# Changing a minibinder against a polyphenol oxidase family protein

The target is a polyphenol oxidase family protein from Bdellovibrionota.

Target sequence: MDIPYSSNLNRGRFETWTHKPDMFLVHAHQVHGTDIVSMETLPCEADGLVVSWEEFEQPLAIKTADCLPVVIEGEKGVVFLHAGWRGLAHGILERPEIAMIKPQRVLIGPCIHECCFEVSPDFGENFKGSPFFTKRGDKNYFNLPEEAKRRLRETFPQLLVEVAPYCTCCNENFNSYRRNKTTERNWNIYIKG

Starting binder: RDFEKFISLLRYFYDSYKDSPNFEELVREFLRYLKRKGLGKGLDIRFFTKEEFAEFIKKLEKQ

The two are predicted to dock like this:
Amino acid sequence: MDIPYSSNLNRGRFETWTHKPDMFLVHAHQVHGTDIVSMETLPCEADGLVVSWEEFEQPLAIKTADCLPVVIEGEKGVVFLHAGWRGLAHGILERPEIAMIKPQRVLIGPCIHECCFEVSPDFGENFKGSPFFTKRGDKNYFNLPEEAKRRLRETFPQLLVEVAPYCTCCNENFNSYRRNKTTERNWNIYIKG
Amino acid sequence: RDFEKFISLLRYFYDSYKDSPNFEELVREFLRYLKRKGLGKGLDIRFFTKEEFAEFIKKLEKQ
Repeated sequence: MDIPYSSNLNRGRFETWTHKPDMFLVHAHQVHGTDIVSMETLPCEADGLVVSWEEFEQPLAIKTADCLPVVIEGEKGVVFLHAGWRGLAHGILERPEIAMIKPQRVLIGPCIHECCFEVSPDFGENFKGSPFFTKRGDKNYFNLPEEAKRRLRETFPQLLVEVAPYCTCCNENFNSYRRNKTTERNWNIYIKG
Repeated sequence: RDFEKFISLLRYFYDSYKDSPNFEELVREFLRYLKRKGLGKGLDIRFFTKEEFAEFIKKLEKQ
């Protein structure tokens, strides 16, 4: 299945492709950091893009293999970003570029879910106080998308945040690093509606 | 105007899309993107074959 997930949002459509679509895509070189950049800054290293609605024409892309692809629609524009646990812990969802667009709606696309995201006992030092750890037997699991949702709602209490109901590790229609160490990526794209 | 950024975007586009069966269509989308960034003003950049595009990049890289 070439496009195992799609969803219509307020201003655009989110799609997850299992291979690079044959489209001109606007994207940065992701480094698991916290930088969100505008189109004028590209090409560069960054893990998020911010684009005003006036400038938004070409599809935006975020590549993942279990990490969170997060699209944030706001009054003034869109932020589309990649959040692995490192970027999340270090504050990518607290970046000022997010507040600048006046967020209205968020979709967290297909990513690894609590059912598959086993973590070490000391992983919790990265997320002190998070309620999203679950112990099953002698193993610990972390709900990365719910932690992202919690952080967004702490900053924006009335923000609508939807999490796509697909774990990329469980669901073999998606590429997953946790499942088989693949070098393949899911291509998450956000297209003008 | 950042001429070096313009050249790096051309090279990036070519390397990313040179094997696409729709290369010429994708060039048109890329040129729209360049216009919005304000890059390539004063150049008559129109439809290129893959080979013409590669030659264009090589000429610019020598400046």

All structures and binding outcomes here are computed, not measured.

Step 1. Q: After E29P/F48E, is the binder predicted to attach better than the starting design, the first reference? A: No, less well, and its placement becomes uncertain. Binder E29 only grazes target F24 and Q58, and loop residue F48 makes no lasting contact. Proline may disrupt helix 2, or losing F48 may loosen the fold.

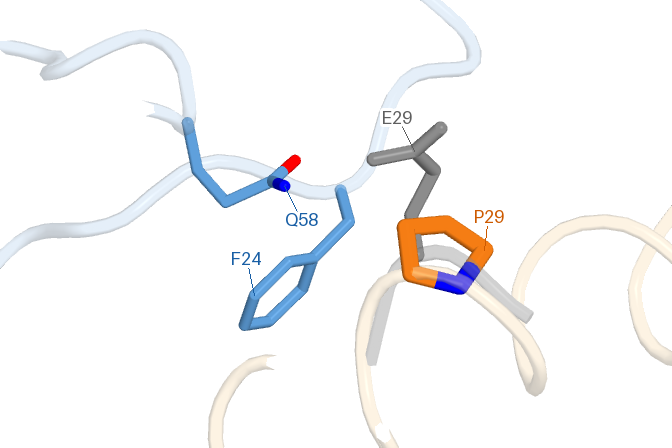
E29P beside target F24 and Q58, with the old side chain gray, the new one orange and target residues blue. Only one of the repeated predictions is pictured each time, with dashes for its possible hydrogen bonds; only those that persist from model to model count as bonds in the text.

Step 2. Q: Is predicted binding worse or better with F30V/Y33I? A: Worse, with no dependable binding position. In helix 2 of the reference, F30 rests on target F24, and Y33 on target F24, V26 and M39. Shorter, branched side chains probably cover this hydrophobic patch less fully than rings do.

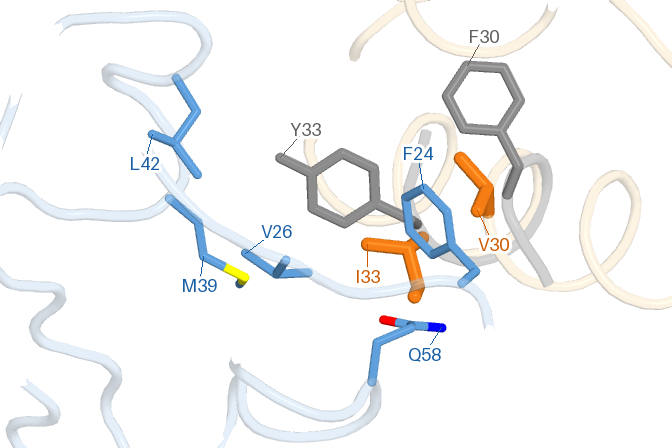
F30V/Y33I laid onto the earlier design's pose, near target F24, V26 and M39.

Step 3. Q: Does N22G/Y33F enhance predicted binding? A: No, it reduces it, leaving the arrangement unclear. Glycine removes the loop side chain that hydrogen-bonds to target D22 and adds flexibility, while F33 keeps the ring but drops its hydroxyl. The changes cannot be judged separately.

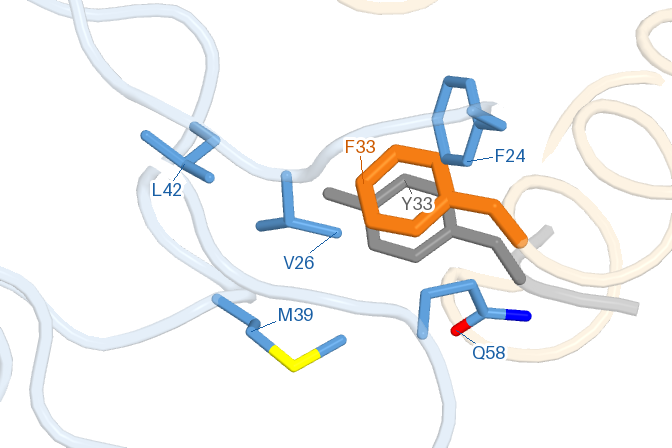
Y33F with target F24, V26 and M39.

Step 4. Q: Does Y17R look like a gain or a loss for predicted binding? A: Seemingly a loss, and the binder has no settled position. Y17, in helix 1, lies against target K20, M23 and F24 and hydrogen-bonds to the backbone of target M23 and L25. Flexible, charged arginine probably cannot reproduce that pairing of a flat ring with a precisely held hydroxyl.

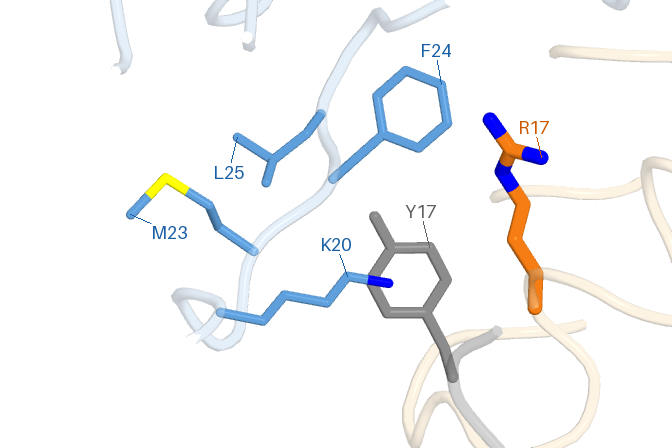
Y17R with target K20, M23, F24 and L25.

Step 5. Q: Going by the predictions, would I regret ordering F30A/Y33F/K37P? A: Probably; binding gets worse, and no trustworthy complex emerges. Alanine removes the ring that meets target F24, and F33 lacks tyrosine's hydroxyl. Proline removes the lysine that hydrogen-bonds to target M39's backbone and may distort helix 2.

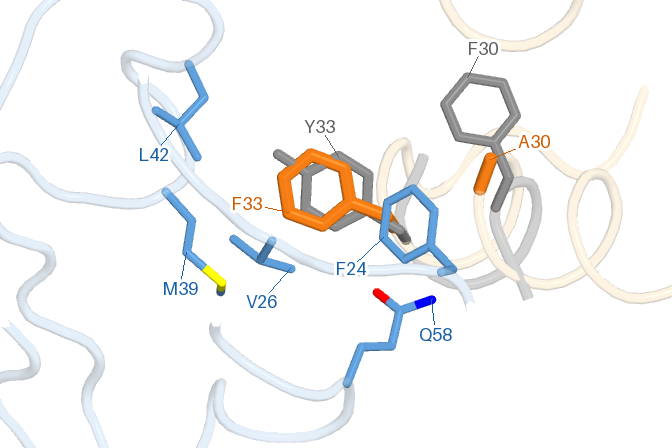
F30A/Y33F near target F24, V26 and M39.

Step 6. Q: True or false: with N22S/L26N, the binder is no longer predicted to bind as well as the reference. A: False; it binds better and becomes the reference. Loop residue S22 keeps asparagine's hydrogen bond to target D22 and adds one through its own backbone. In helix 2, L26 simply leaned on target D22 and M23; N26 still touches M23 but hydrogen-bonds to D22 and the backbone of target F24. Polar partners seem to suit this loop, though the credit is shared. Elsewhere, binder R36 gains packing on target E55, and Y17 loses it on target K20.

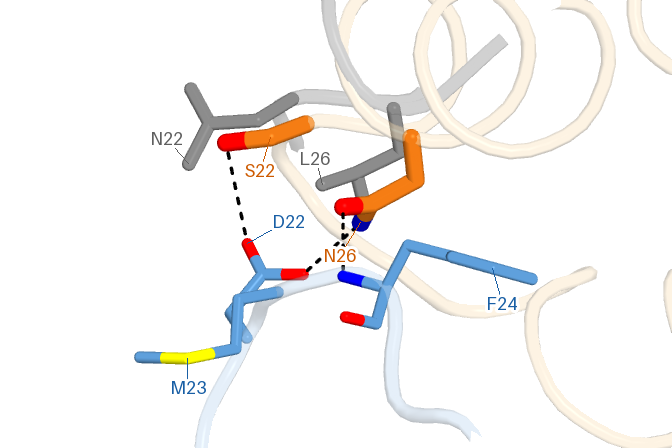
N22S/L26N with target D22, M23 and F24.

Step 7. Q: After K5W/L9E/E29Y, is the binder expected to attach better than before? A: No, far less well, and where it sits is unclear. In the reference's helix 1, K5 hydrogen-bonds to target E40's backbone and L9 rests on target P43, while E29 touches target F24 and hydrogen-bonds to target Q58. Bulky rings and a charge facing proline could each interfere.

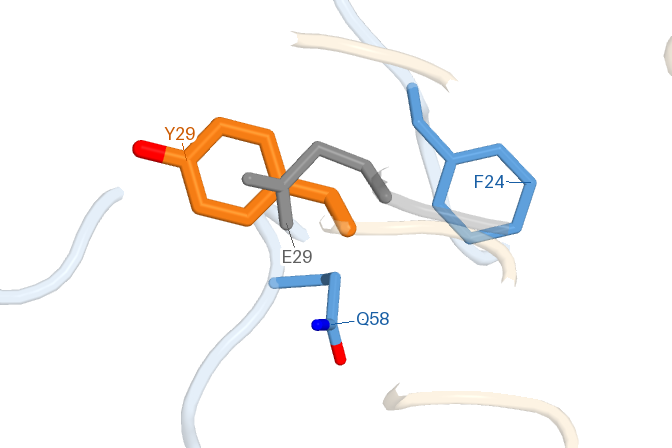
E29Y with target F24 and Q58.

Step 8. Q: Is modelled binding worse or better with L9W/Y17K/P21M? A: Far worse, without a reliable placement. Tryptophan may crowd target P43, and lysine gives up Y17's ring and hydroxyl. Binder P21 only brushes target D22, but its rigidity may help shape the loop.

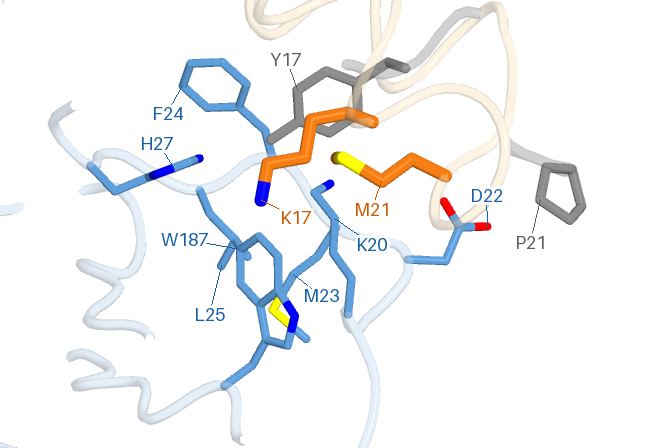
Y17K/P21M laid onto the earlier design's pose, near target D22, M23, F24 and L25.

Step 9. Q: Does S20K/Y33M enhance predicted binding? A: No, it reduces it greatly, and the complex is poorly defined. Binder loop residue S20 hydrogen-bonds to target D22; lysine offers a complementary charge but may be too long. Methionine stays hydrophobic yet lacks Y33's flat face against target F24, V26 and M39.

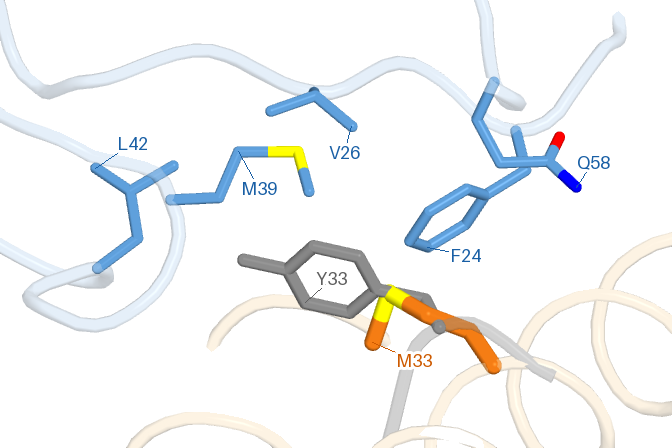
Y33M with target F24, V26 and M39.

Step 10. Q: Is K5L/S16P/Y17K a predicted gain or loss? A: Seemingly a large loss, with no convincing fit. Leucine cannot supply K5's side-chain hydrogen bond to target E40. Binder S16 hardly reaches target K20, but proline there may bend helix 1, and Y17's ring is again missing.

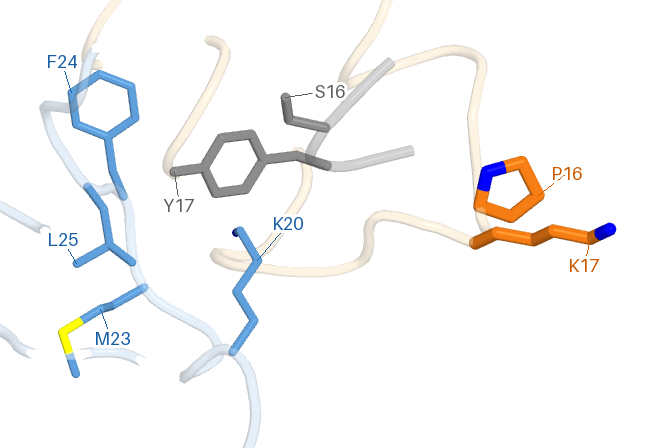
S16P/Y17K laid onto the earlier design's pose, near target K20, M23, F24 and L25.

Step 11. Q: Is Y17I/K37R something I'd regret ordering, as far as predicted binding goes? A: Probably; binding gets worse. I17 loses the hydrogen bonds to target M23 and L25 and only skims target F24. R37 keeps lysine's hydrogen bonds to the backbone of target M39, E40 and L42, and adds packing on M39 and E40. Despite further new contacts from binder S8, L9 and Y12, losing Y17 appears to dominate.

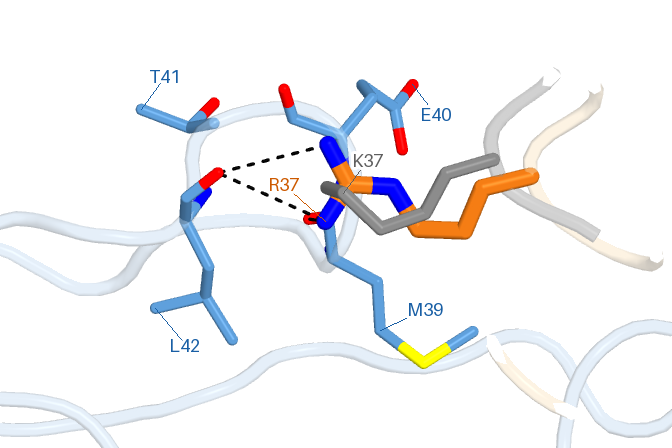
K37R with target M39, E40, T41 and L42.

Step 12. Q: True or false: with E29A/Y33F/R36Q, predicted binding falls below that of the reference. A: False; it improves, and all these helix 2 changes carry forward. A29 still touches target F24 but loses glutamate's hydrogen bond to target Q58. F33 covers target F24, V26 and M39 as tyrosine did, so the hydroxyl looks dispensable. Q36 keeps a hydrogen bond to target E55's backbone but gives up arginine's other contacts, including a salt bridge with target E57. Binder Y17 regains target K20. With mostly lost contacts, the gain has no clear explanation.

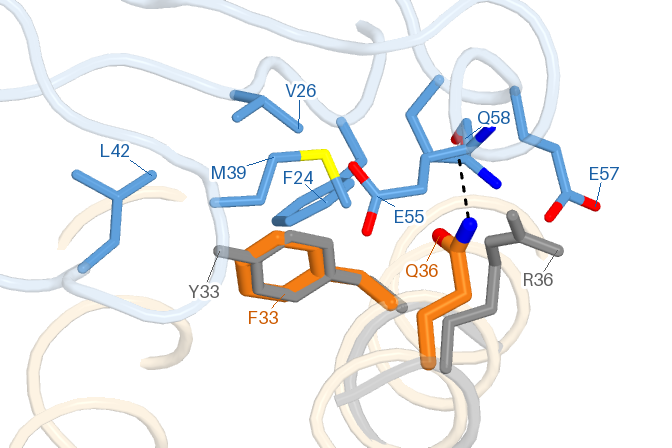
Y33F/R36Q with target F24, V26, M39, E55 and E57.

Step 13. Q: After Y12W, is the binder predicted to attach better than before? A: Yes, and this becomes the reference. Y12, in helix 1, hydrogen-bonds to target H27, whereas W12 lies against both H27 and target F24. The broader ring's added coverage apparently outweighs the lost hydrogen bond.

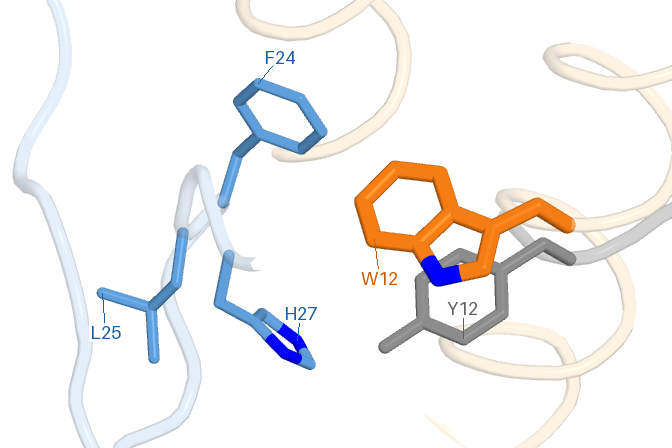
Y12W with target F24, L25 and H27.

Step 14. Q: Is computed binding worse or better with V27A? A: Neither; it is about unchanged, and the reference keeps valine. Neither residue at this helix 2 position makes lasting contact with the target, which probably explains the indifference.

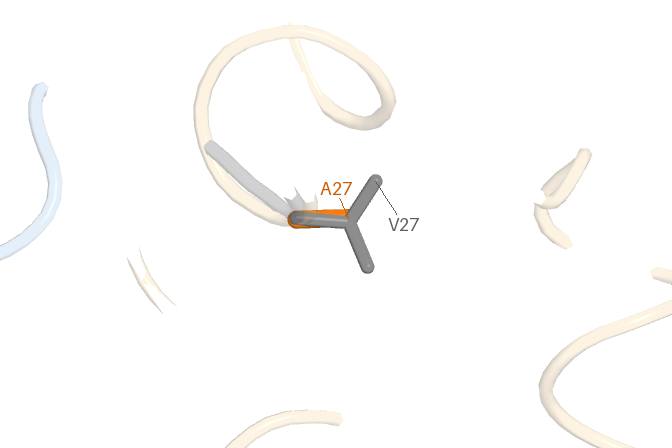
V27A, with no target residue close enough to be drawn.

Step 15. Q: Does Y17F/S20K enhance predicted binding? A: No, it reduces it sharply, and the binder's position is in doubt. Phenylalanine retains a ring but has no hydroxyl to offer the backbone of target M23 and L25. Lysine again displaces the serine that bonds to target D22. Either change could be responsible.

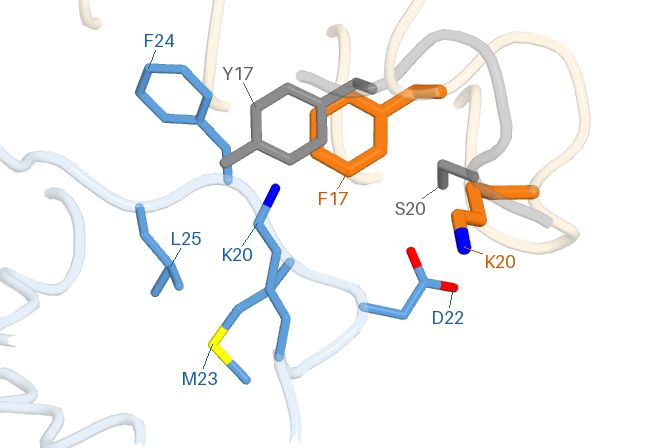
Y17F/S20K with target D22, M23, F24 and L25.

Step 16. Q: Would you call Y17S/S22R a gain or a loss for modelled binding? A: Seemingly a large loss. S17 makes no lasting target contact, so a hydroxyl without tyrosine's reach appears insufficient. Binder R22 touches target D22 and hydrogen-bonds to its backbone, replacing serine's hydrogen bonds without forming a salt bridge.

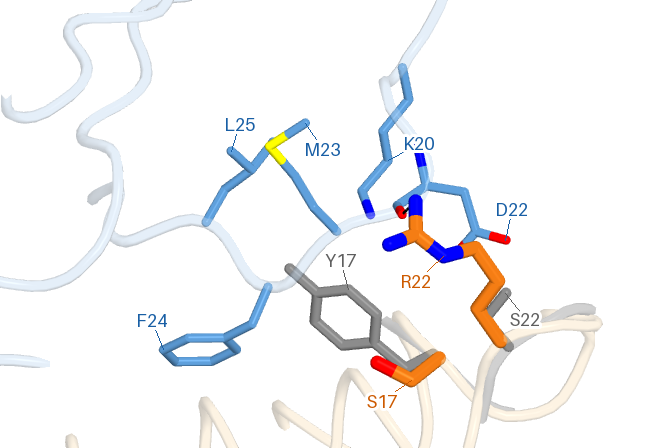
Y17S/S22R with target D22, M23, F24 and L25.

Step 17. Q: Judging by predicted binding, would I regret ordering K35I/K37L? A: No, it improves binding and becomes the reference. In helix 2, L37 trades lysine's hydrogen bonds to the backbone of target M39 and E40 for packing against those residues. Hydrophobic contact plausibly suits the methionine. Position 35 has no lasting target contact before or after, though an indirect contribution remains possible.

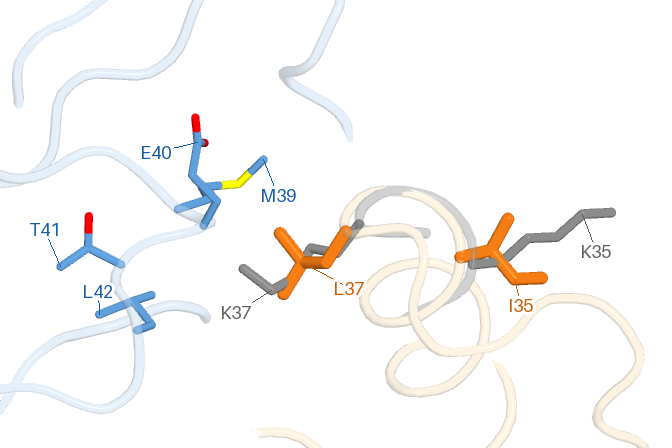
K35I/K37L near target M39, E40, T41 and L42.

The best design carries Y12W/N22S/L26N/E29A/Y33F/K35I/R36Q/K37L. It is predicted to bind far better than the start, with a confidently modelled interface.

Final binder: RDFEKFISLLRWFYDSYKDSPSFEENVRAFLRFLIQLGLGKGLDIRFFTKEEFAEFIKKLEKQ

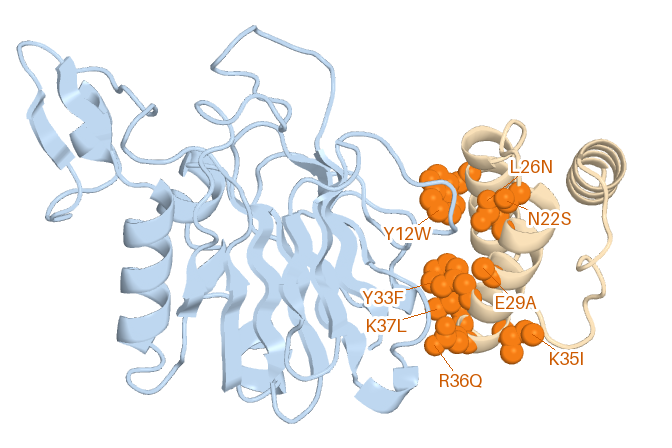
The final complex, with the target pale blue, the binder pale orange and side chains that differ from the start as orange spheres.

The predictions favor a binder that surrounds target F24 with aromatic rings: W12, F13, Y17, F30 and F33. Binder W12 also covers target H27, and F33 reaches target V26 and M39. Tyrosine looks especially valuable at position 17, where it also hydrogen-bonds to the target backbone; every variant replacing it fares worse, although only Y17R is tested alone.

Around target D22, the favored partners are short and polar: binder S20, S22 and N26. At the edges, the best design keeps L9 on target P43, L37 on target M39 and E40, and K5 and Q36 bonded to the backbone of target E40 and E55, respectively.

The predictions discourage replacing Y17, losing the rings at binder positions 30 and 33, placing long basic side chains at 20 or 22, and putting proline in the helices. Most of these cautions rest on combined changes, so each is an inference.